A phenylalanine, followed in the chain by a proline and an arginine, marked the site at which a nanobody was modelled against a DinB family protein from Streptomyces. All structures and binding effects described here were computed, and none was measured.

Target sequence: MSRTFERPPLLADERTSLTGWLELQRKILRWKCDGLSEEDARRSVVPTSPLMTMAGLLVHARWTEHTWLDVVFLGGDSTPNPAFDESAPEDADWSTDGVTLAQVLADYEAQCVHSDEIIAAASLDDVARHPDFPRNRANLRWILTHLIEETGRHAGHADIVRELIDGAKGYY

Starting nanobody, numbered sequentially rather than by an antibody scheme: QVQLQESGGGLVQAGGSLRLSCAASGNTFGIDAMGWYRQAPGKEREFVAGIYYEETFYADSVKGRFTISRDNAKNTVYLQMNSLKPEDTAVYYCAAEKSGNARLYWGQGTQVTVSS

Co-folded model of the target and the binder:
Amino acid sequence: MSRTFERPPLLADERTSLTGWLELQRKILRWKCDGLSEEDARRSVVPTSPLMTMAGLLVHARWTEHTWLDVVFLGGDSTPNPAFDESAPEDADWSTDGVTLAQVLADYEAQCVHSDEIIAAASLDDVARHPDFPRNRANLRWILTHLIEETGRHAGHADIVRELIDGAKGYY
Amino acid sequence: QVQLQESGGGLVQAGGSLRLSCAASGNTFGIDAMGWYRQAPGKEREFVAGIYYEETFYADSVKGRFTISRDNAKNTVYLQMNSLKPEDTAVYYCAAEKSGNARLYWGQGTQVTVSS
């Protein structure tokens, strides 16, 4: 079933354009999980990338936003973000262990709402507060552009993974 | 995992020079940034110099005296330290960031001691 998503206005200012393109990528990524069973959402269909499942993509997308906004931009506490757990595997932010697809989606949506609060409270020129180089050199504009790039790239991965699971095609 | 190995530390008289090296080994693909931090006894670790692709960054206290450079083929970063002062005495730590994850990798440190 196709779904209509609104693109940003053609003559939007920079903030409206950046936040609108990010929101579009988020909506597409979430929509690719519609109608999947718990089993199918965890199904590994790319042999060389076994953790790149539909649920894994959403888990990773959640932690990518948390990393760049909560930890890097605000300089906040990295716990419980698995990307910062030195005792965990490097791909721990892809793990769906112990969570349902419903919880994965709810966690992603909650992070996106929180991300938007962070973004709305700051200037695009504000520099990240993370204590360590090079992260403390990025501004919010750079961070938003990177989130658009990464979320969109993973939405493309989701297109392929979904098609391999049940033949569903298209992004809307 | 990335492993970082510092070398080139030692004892030097004020006004002298040292060159530190840091070689990255292990899974080094995708290292975007490398840099140097230092920690003097009883003080917090502080940033000294960093390199992000072709961009270089320096703490104010070392600007003009220290130069960071990188050999991408060897995954090695260098810190040329000139006009050394007793205040530069510290353990110097190498750090690296690898694209695609959020953690920093740290070396074991090398002692630099500047005598007056």

That phenylalanine, target F133, lay against binder F47 and F57, and its backbone formed a hydrogen bond with binder Y37. Target P134 met binder A33, Y52 and E97, the last of which also formed a salt bridge with target R135. The nanobody's CDR3 loop reached a second stretch of the target, from F84 to E90.

## Position 51

The first mutant changed I to L at position 51, in CDR2, and was predicted to be neutral. Both isomers only grazed target F133, so moving the side chain's branch altered little at the interface. The starting nanobody remained the working design.

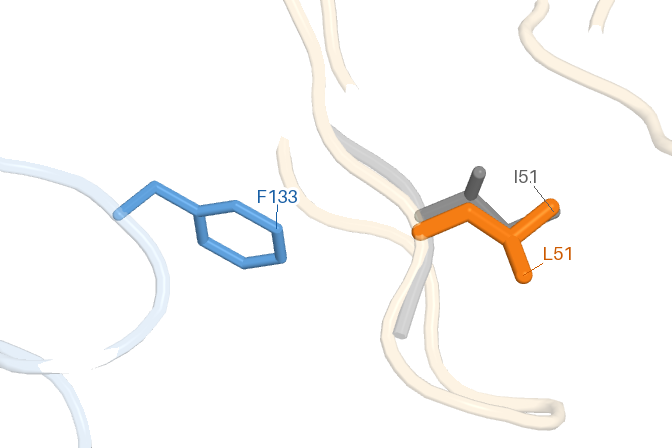
I to L at position 51 near target F133, with the old side chain gray, the new one orange and the target blue. These views use one predicted model apiece and draw its polar contacts as dashes; the discussion ignores those that don't recur across predictions.

## Position 50

Changing G to L at position 50, also in CDR2, was predicted to impair binding. Glycine had scarcely reached target F133, whereas leucine rested against both F133 and P134. Elsewhere, however, binder R103 lost its hydrogen bond to the backbone of target P89. The added bulk may have disturbed how the nanobody sat, and glycine was kept.

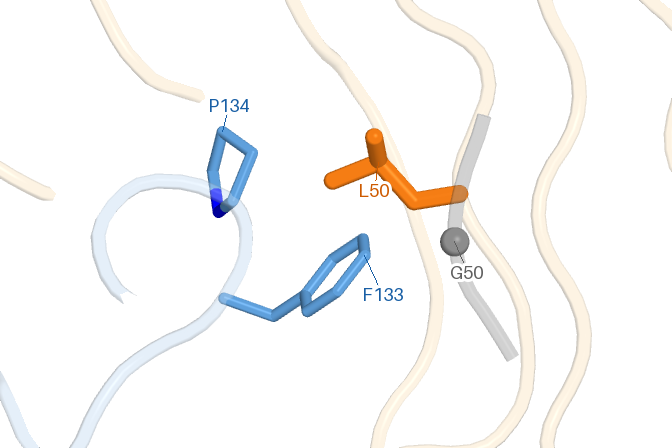
G to L at position 50, with target F133 and P134.

## Positions 31, 97, 102 and 104

This mutant combined I to L at position 31 in CDR1 with three CDR3 changes: E to Q at 97, A to F at 102 and L to P at 104. Computed binding went down.

Position 31 had no lasting target contact in either form. Q97 gave up the salt bridge with target R135 and lay against F133, as did P104, while F102 reached target T67 and W68 as well as F84. The nanobody shifted, gaining polar contacts that included a salt bridge from its D32 to target R135, but its F47 and F57 both left target F133. Losing that aromatic packing may have outweighed the gains. None of the changes was kept.

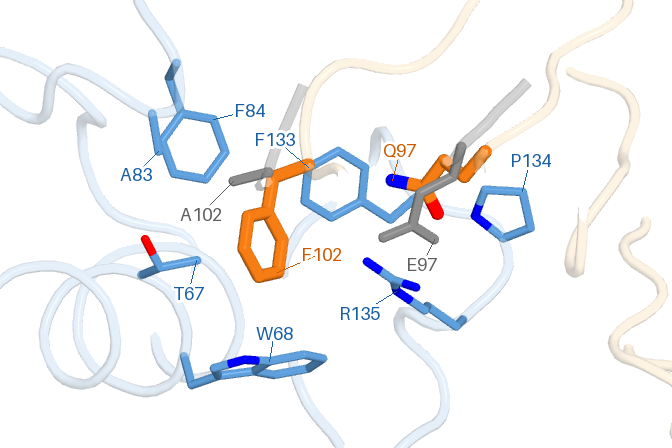
A to F at position 102 and E to Q at 97, with target residues including T67, W68, F84, F133 and R135.

## Positions 27, 33, 50 and 102

With N to E at position 27 and A to L at 33 in CDR1, plus G to F at 50 and A to E at 102, computed binding went down sharply. The nanobody could not be placed reliably on the target, so no contacts could explain the result. Crowding at 33 and 50, where small residues had faced target P134 and F133, was one possibility. The mutant was discarded.

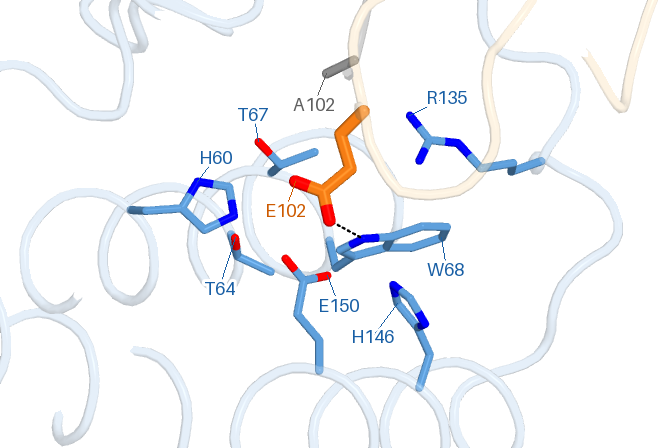
A to E at position 102, with target residues including T67, W68 and R135.

## Position 102

A to P at position 102 was predicted to be beneficial. Proline preserved alanine's contact with target F84 and its backbone hydrogen bond to R135, and added packing against A83. Its ring offered a little more nonpolar surface and may also have steadied CDR3 by restricting the backbone. This mutant became the working design.

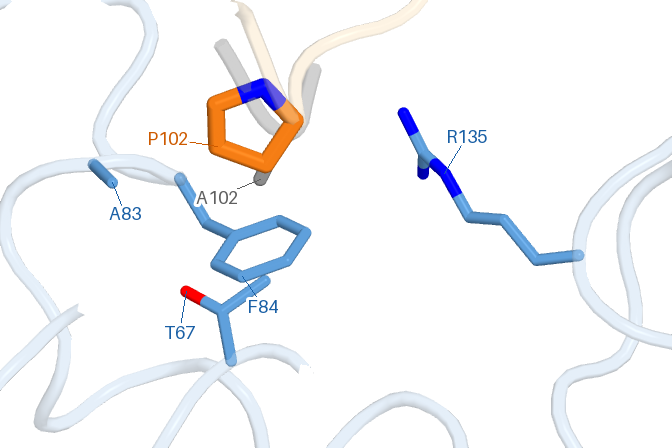
A to P at position 102, with target T67, A83, F84 and R135.

## Position 104

Changing L to T at position 104 left computed binding about the same. Leucine had leaned on target D132, whereas the smaller, polar threonine formed a hydrogen bond with R135. Binder E97 gained packing against target R135, but binder R45 lost a salt bridge with target D132. The gains and losses apparently balanced, and leucine stayed.

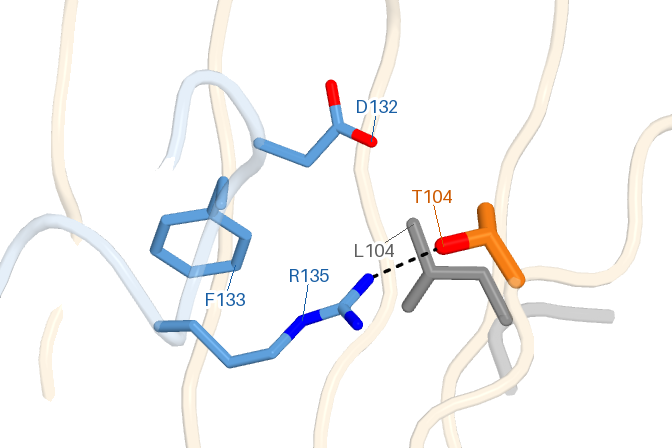
L to T at position 104, with target D132, F133 and R135.

## Position 105

Y to H at position 105, in CDR3, was predicted to be neutral. Tyrosine's hydrogen bond to target E90 gave way to a glancing contact from the shorter histidine, while binder E97 gained packing against target R135. Either the bond contributed little or its loss was offset. The change was not carried forward.

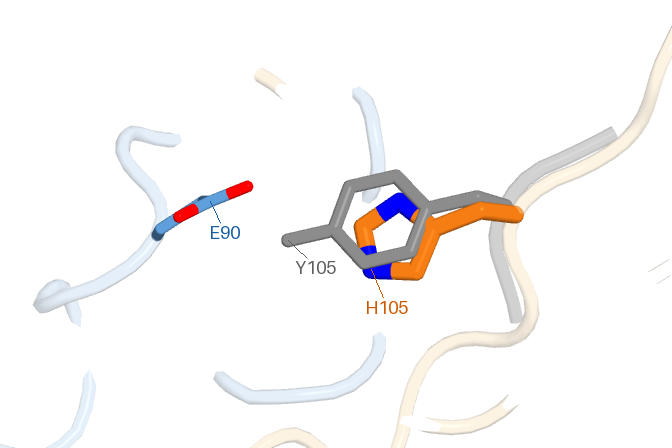
Y to H at position 105, with target E90.

## Position 32

After a change of D to N at position 32, in CDR1, computed binding went up. Neither residue held a persistent contact with the target, so the contacts did not explain the gain. Removing a negative charge may have suited a site with several acidic residues. N32 joined P102 in the working design.

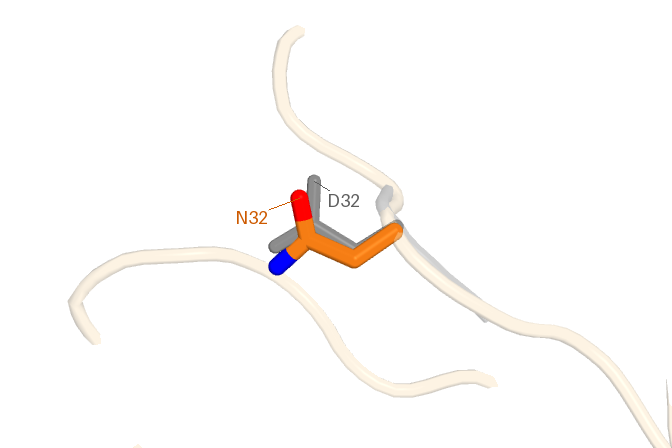
D to N at position 32, with no target residue close enough to be drawn.

## Leucine at position 52

Y to L at position 52, in CDR2, was predicted to be deleterious. Leucine still met target P134, and binder P102 even gained contact with target T67, so no lost partner accounted for the decline. A flat aromatic face often stacks well on proline, and leucine probably made a poorer version of the same contact. Tyrosine was retained.

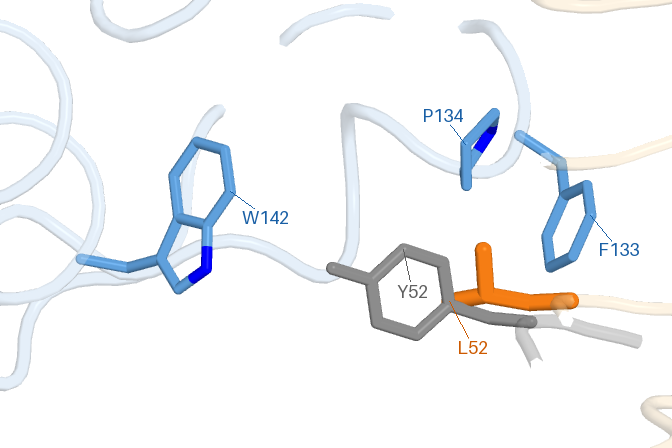
Y to L at position 52, with target F133, P134 and W142.

## Positions 57, 97, 100 and 101

The next mutant joined F to Y at position 57 in CDR2 with E to A at 97, G to Y at 100 and N to T at 101 in CDR3. Together they were predicted to improve binding.

Y57 kept the packing against target F133 and R137. A97 still touched target P134 but surrendered the salt bridge with R135. Where glycine had made no stable contact, Y100 lay against target E90 and hydrogen-bonded to it. T101 lost asparagine's bond to E90 while keeping the backbone bond to R135. Binder K98 gained a salt bridge with E90 and a backbone bond to R135, and binder P102 reached target T67.

The fuller engagement of E90 was a plausible source of the gain, though no single change could be credited from this mutant. All four entered the working design.

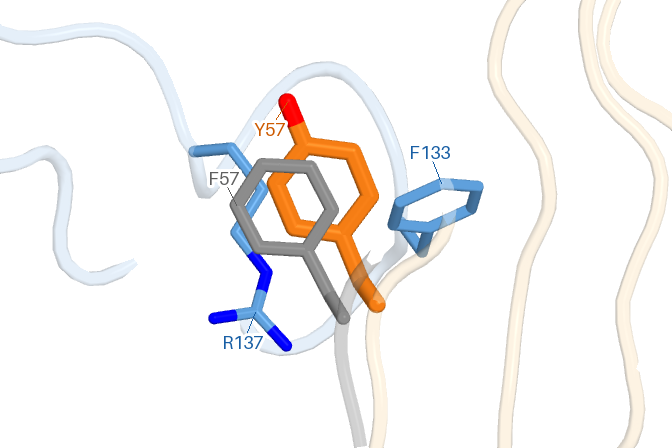
F to Y at position 57, with target F133 and R137.

## Positions 57, 97, 99 and 100

Y to F at position 57, A to P at 97, S to D at 99 and Y to D at 100 were together predicted to impair binding severely. F57 and P97 kept their predecessors' partners, and D99, like serine, only brushed target R135. D100 lost both the packing and the hydrogen bond with target E90. The new carboxylates may have repelled that glutamate, and proline may have strained the base of CDR3. The working design stood.

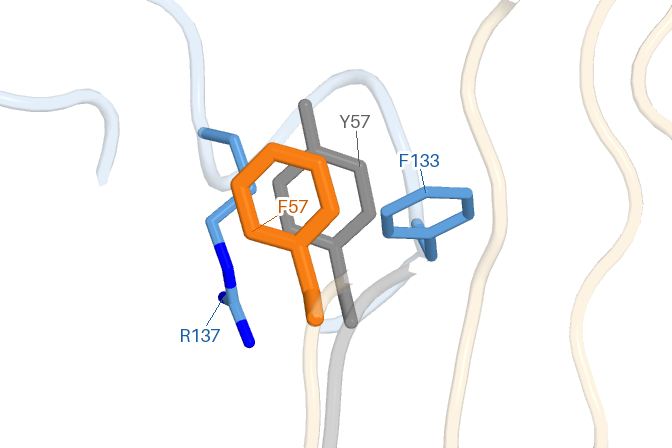
Y to F at position 57, one of this mutant's changes, with target F133 and R137.

## Positions 57, 99, 100 and 101

A related mutant carried Y to F at position 57, S to D at 99, Y to D at 100 and T to S at 101. Computed binding went down. F57 kept its packing and S101 its backbone bond to target R135, but neither aspartate engaged the target. Binder A33 lost contact with target F133, although binder R103 gained packing against target E90.

The smaller decline hinted that P97 had added to the previous mutant's loss, but the two also differed at 101. These changes were dropped as well.

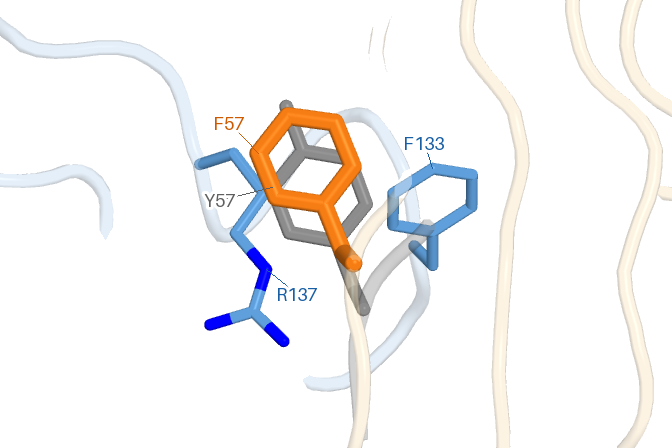
Target F133 and R137 beside the change of Y to F at position 57.

## Positions 33, 57, 97 and 102

Combining A to V at position 33, Y to E at 57, A to M at 97 and P to M at 102 was predicted to be strongly deleterious. V33 still met target F133 and P134, and E57 formed a salt bridge with R137. M97 lay against target R135 instead of P134, while M102 exchanged target A83 and F84 for W68 and R135.

The hydrogen bonds from binder Y37 to target F133 and from binder K98 to target R135 disappeared, as did the contact of binder L104 with target D132. Larger side chains at three compact positions may have pried the interface apart. The mutant was set aside.

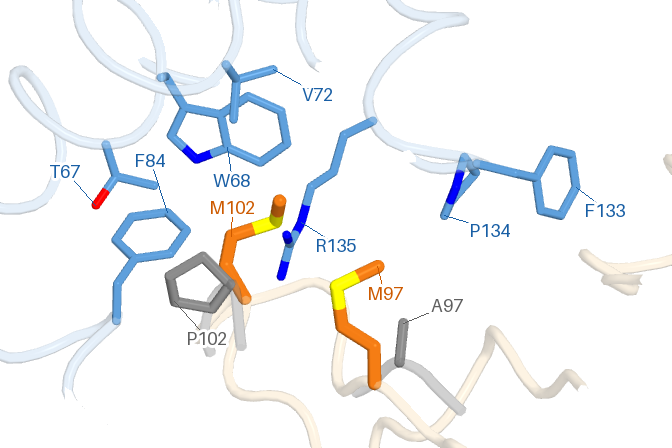
P to M at position 102 and A to M at 97, with target residues including T67, W68, F84, P134 and R135.

## Position 100

Made alone, Y to D at position 100 was predicted to impair binding. Tyrosine had offered target E90 both a ring to rest against and a hydrogen bond, whereas the short, like-charged aspartate found no steady partner. This supported a role for the change in the two earlier mutants that contained it. Y100 was kept.

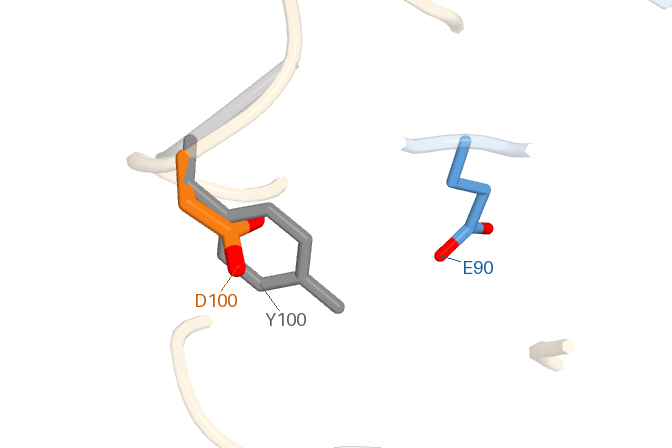
Y to D at position 100, with target E90.

## Isoleucine at position 52

With Y to I at position 52, computed binding went down steeply. In the working design, tyrosine covered both target F133 and P134. Isoleucine reached only F133, and binder A33 lost its own contact with that residue. Alongside the leucine result, this suggested that hydrophobicity alone could not replace tyrosine's broad ring. The change was rejected.

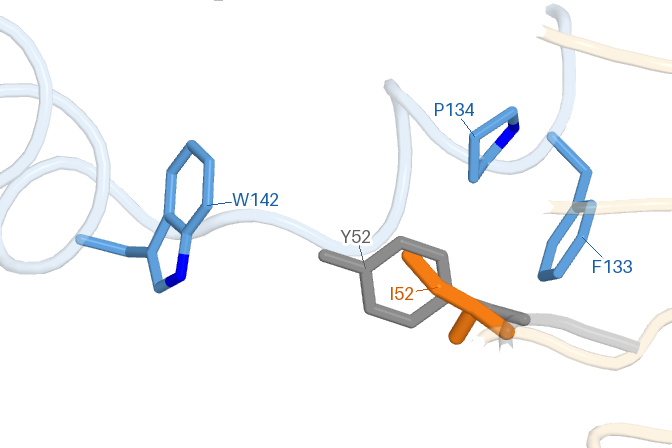
Y to I at position 52, with target F133, P134 and W142.

## Position 57

On its own, Y to E at position 57 was predicted to be deleterious. Glutamate still touched target F133 and replaced packing against R137 with a salt bridge. Binder Y105 gained packing against target E90, but binder A33 lost target F133. A charge pair must pay for shedding water, and this one probably failed to make up for the missing ring. Y57 stayed.

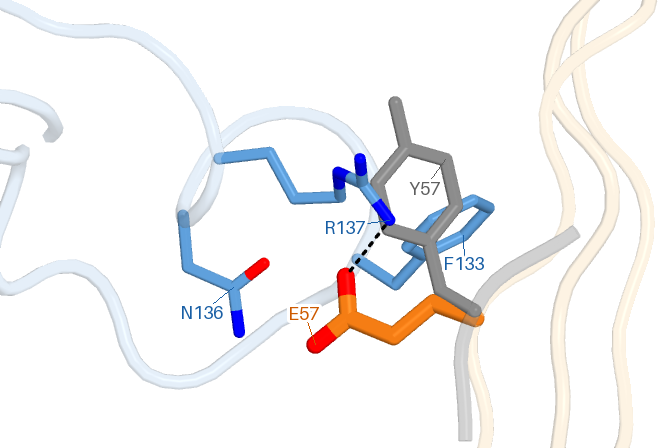
Y to E at position 57, with target F133, N136 and R137.

## What the target favored

The best design carried D to N at position 32, F to Y at 57, E to A at 97, G to Y at 100, N to T at 101 and A to P at 102. Its computed binding was far better than that of the starting nanobody, and its interface was predicted with confidence.

Final sequence: QVQLQESGGGLVQAGGSLRLSCAASGNTFGINAMGWYRQAPGKEREFVAGIYYEETYYADSVKGRFTISRDNAKNTVYLQMNSLKPEDTAVYYCAAAKSYTPRLYWGQGTQVTVSS

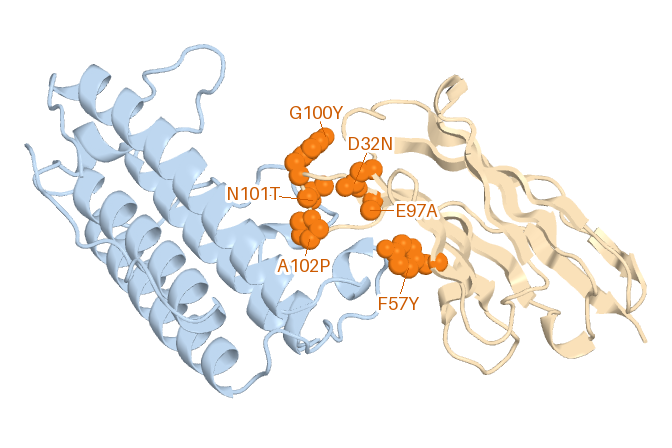
The whole final complex, with the target pale blue, the binder pale orange and the side chains that differ from the start as orange spheres.

The predictions favored an aromatic enclosure for target F133 and P134, built from binder F47, Y52 and Y57, with Y37 bonding to the target backbone and small residues at 33, 50 and 97. In CDR3, they favored a compact proline at 102 against target T67, A83 and F84, and a tyrosine at 100 beside a positive K98 to engage target E90. The backbone of binder residues 98 and 101 held target R135, while binder R103 hydrogen-bonded along the target backbone between P82 and P89. Neutral asparagine was preferred to aspartate at 32, and positions 104 and 105 tolerated threonine and histidine, respectively.

The predictions argued against bulk at binder position 50, aliphatic replacements at 52 and acidic residues at 57 or 100. Larger residues at 33, 97 and 102 were also suspect, although they were tried only alongside other changes. New contacts, even salt bridges, did not raise computed binding when the packing around target F133 loosened at the same time.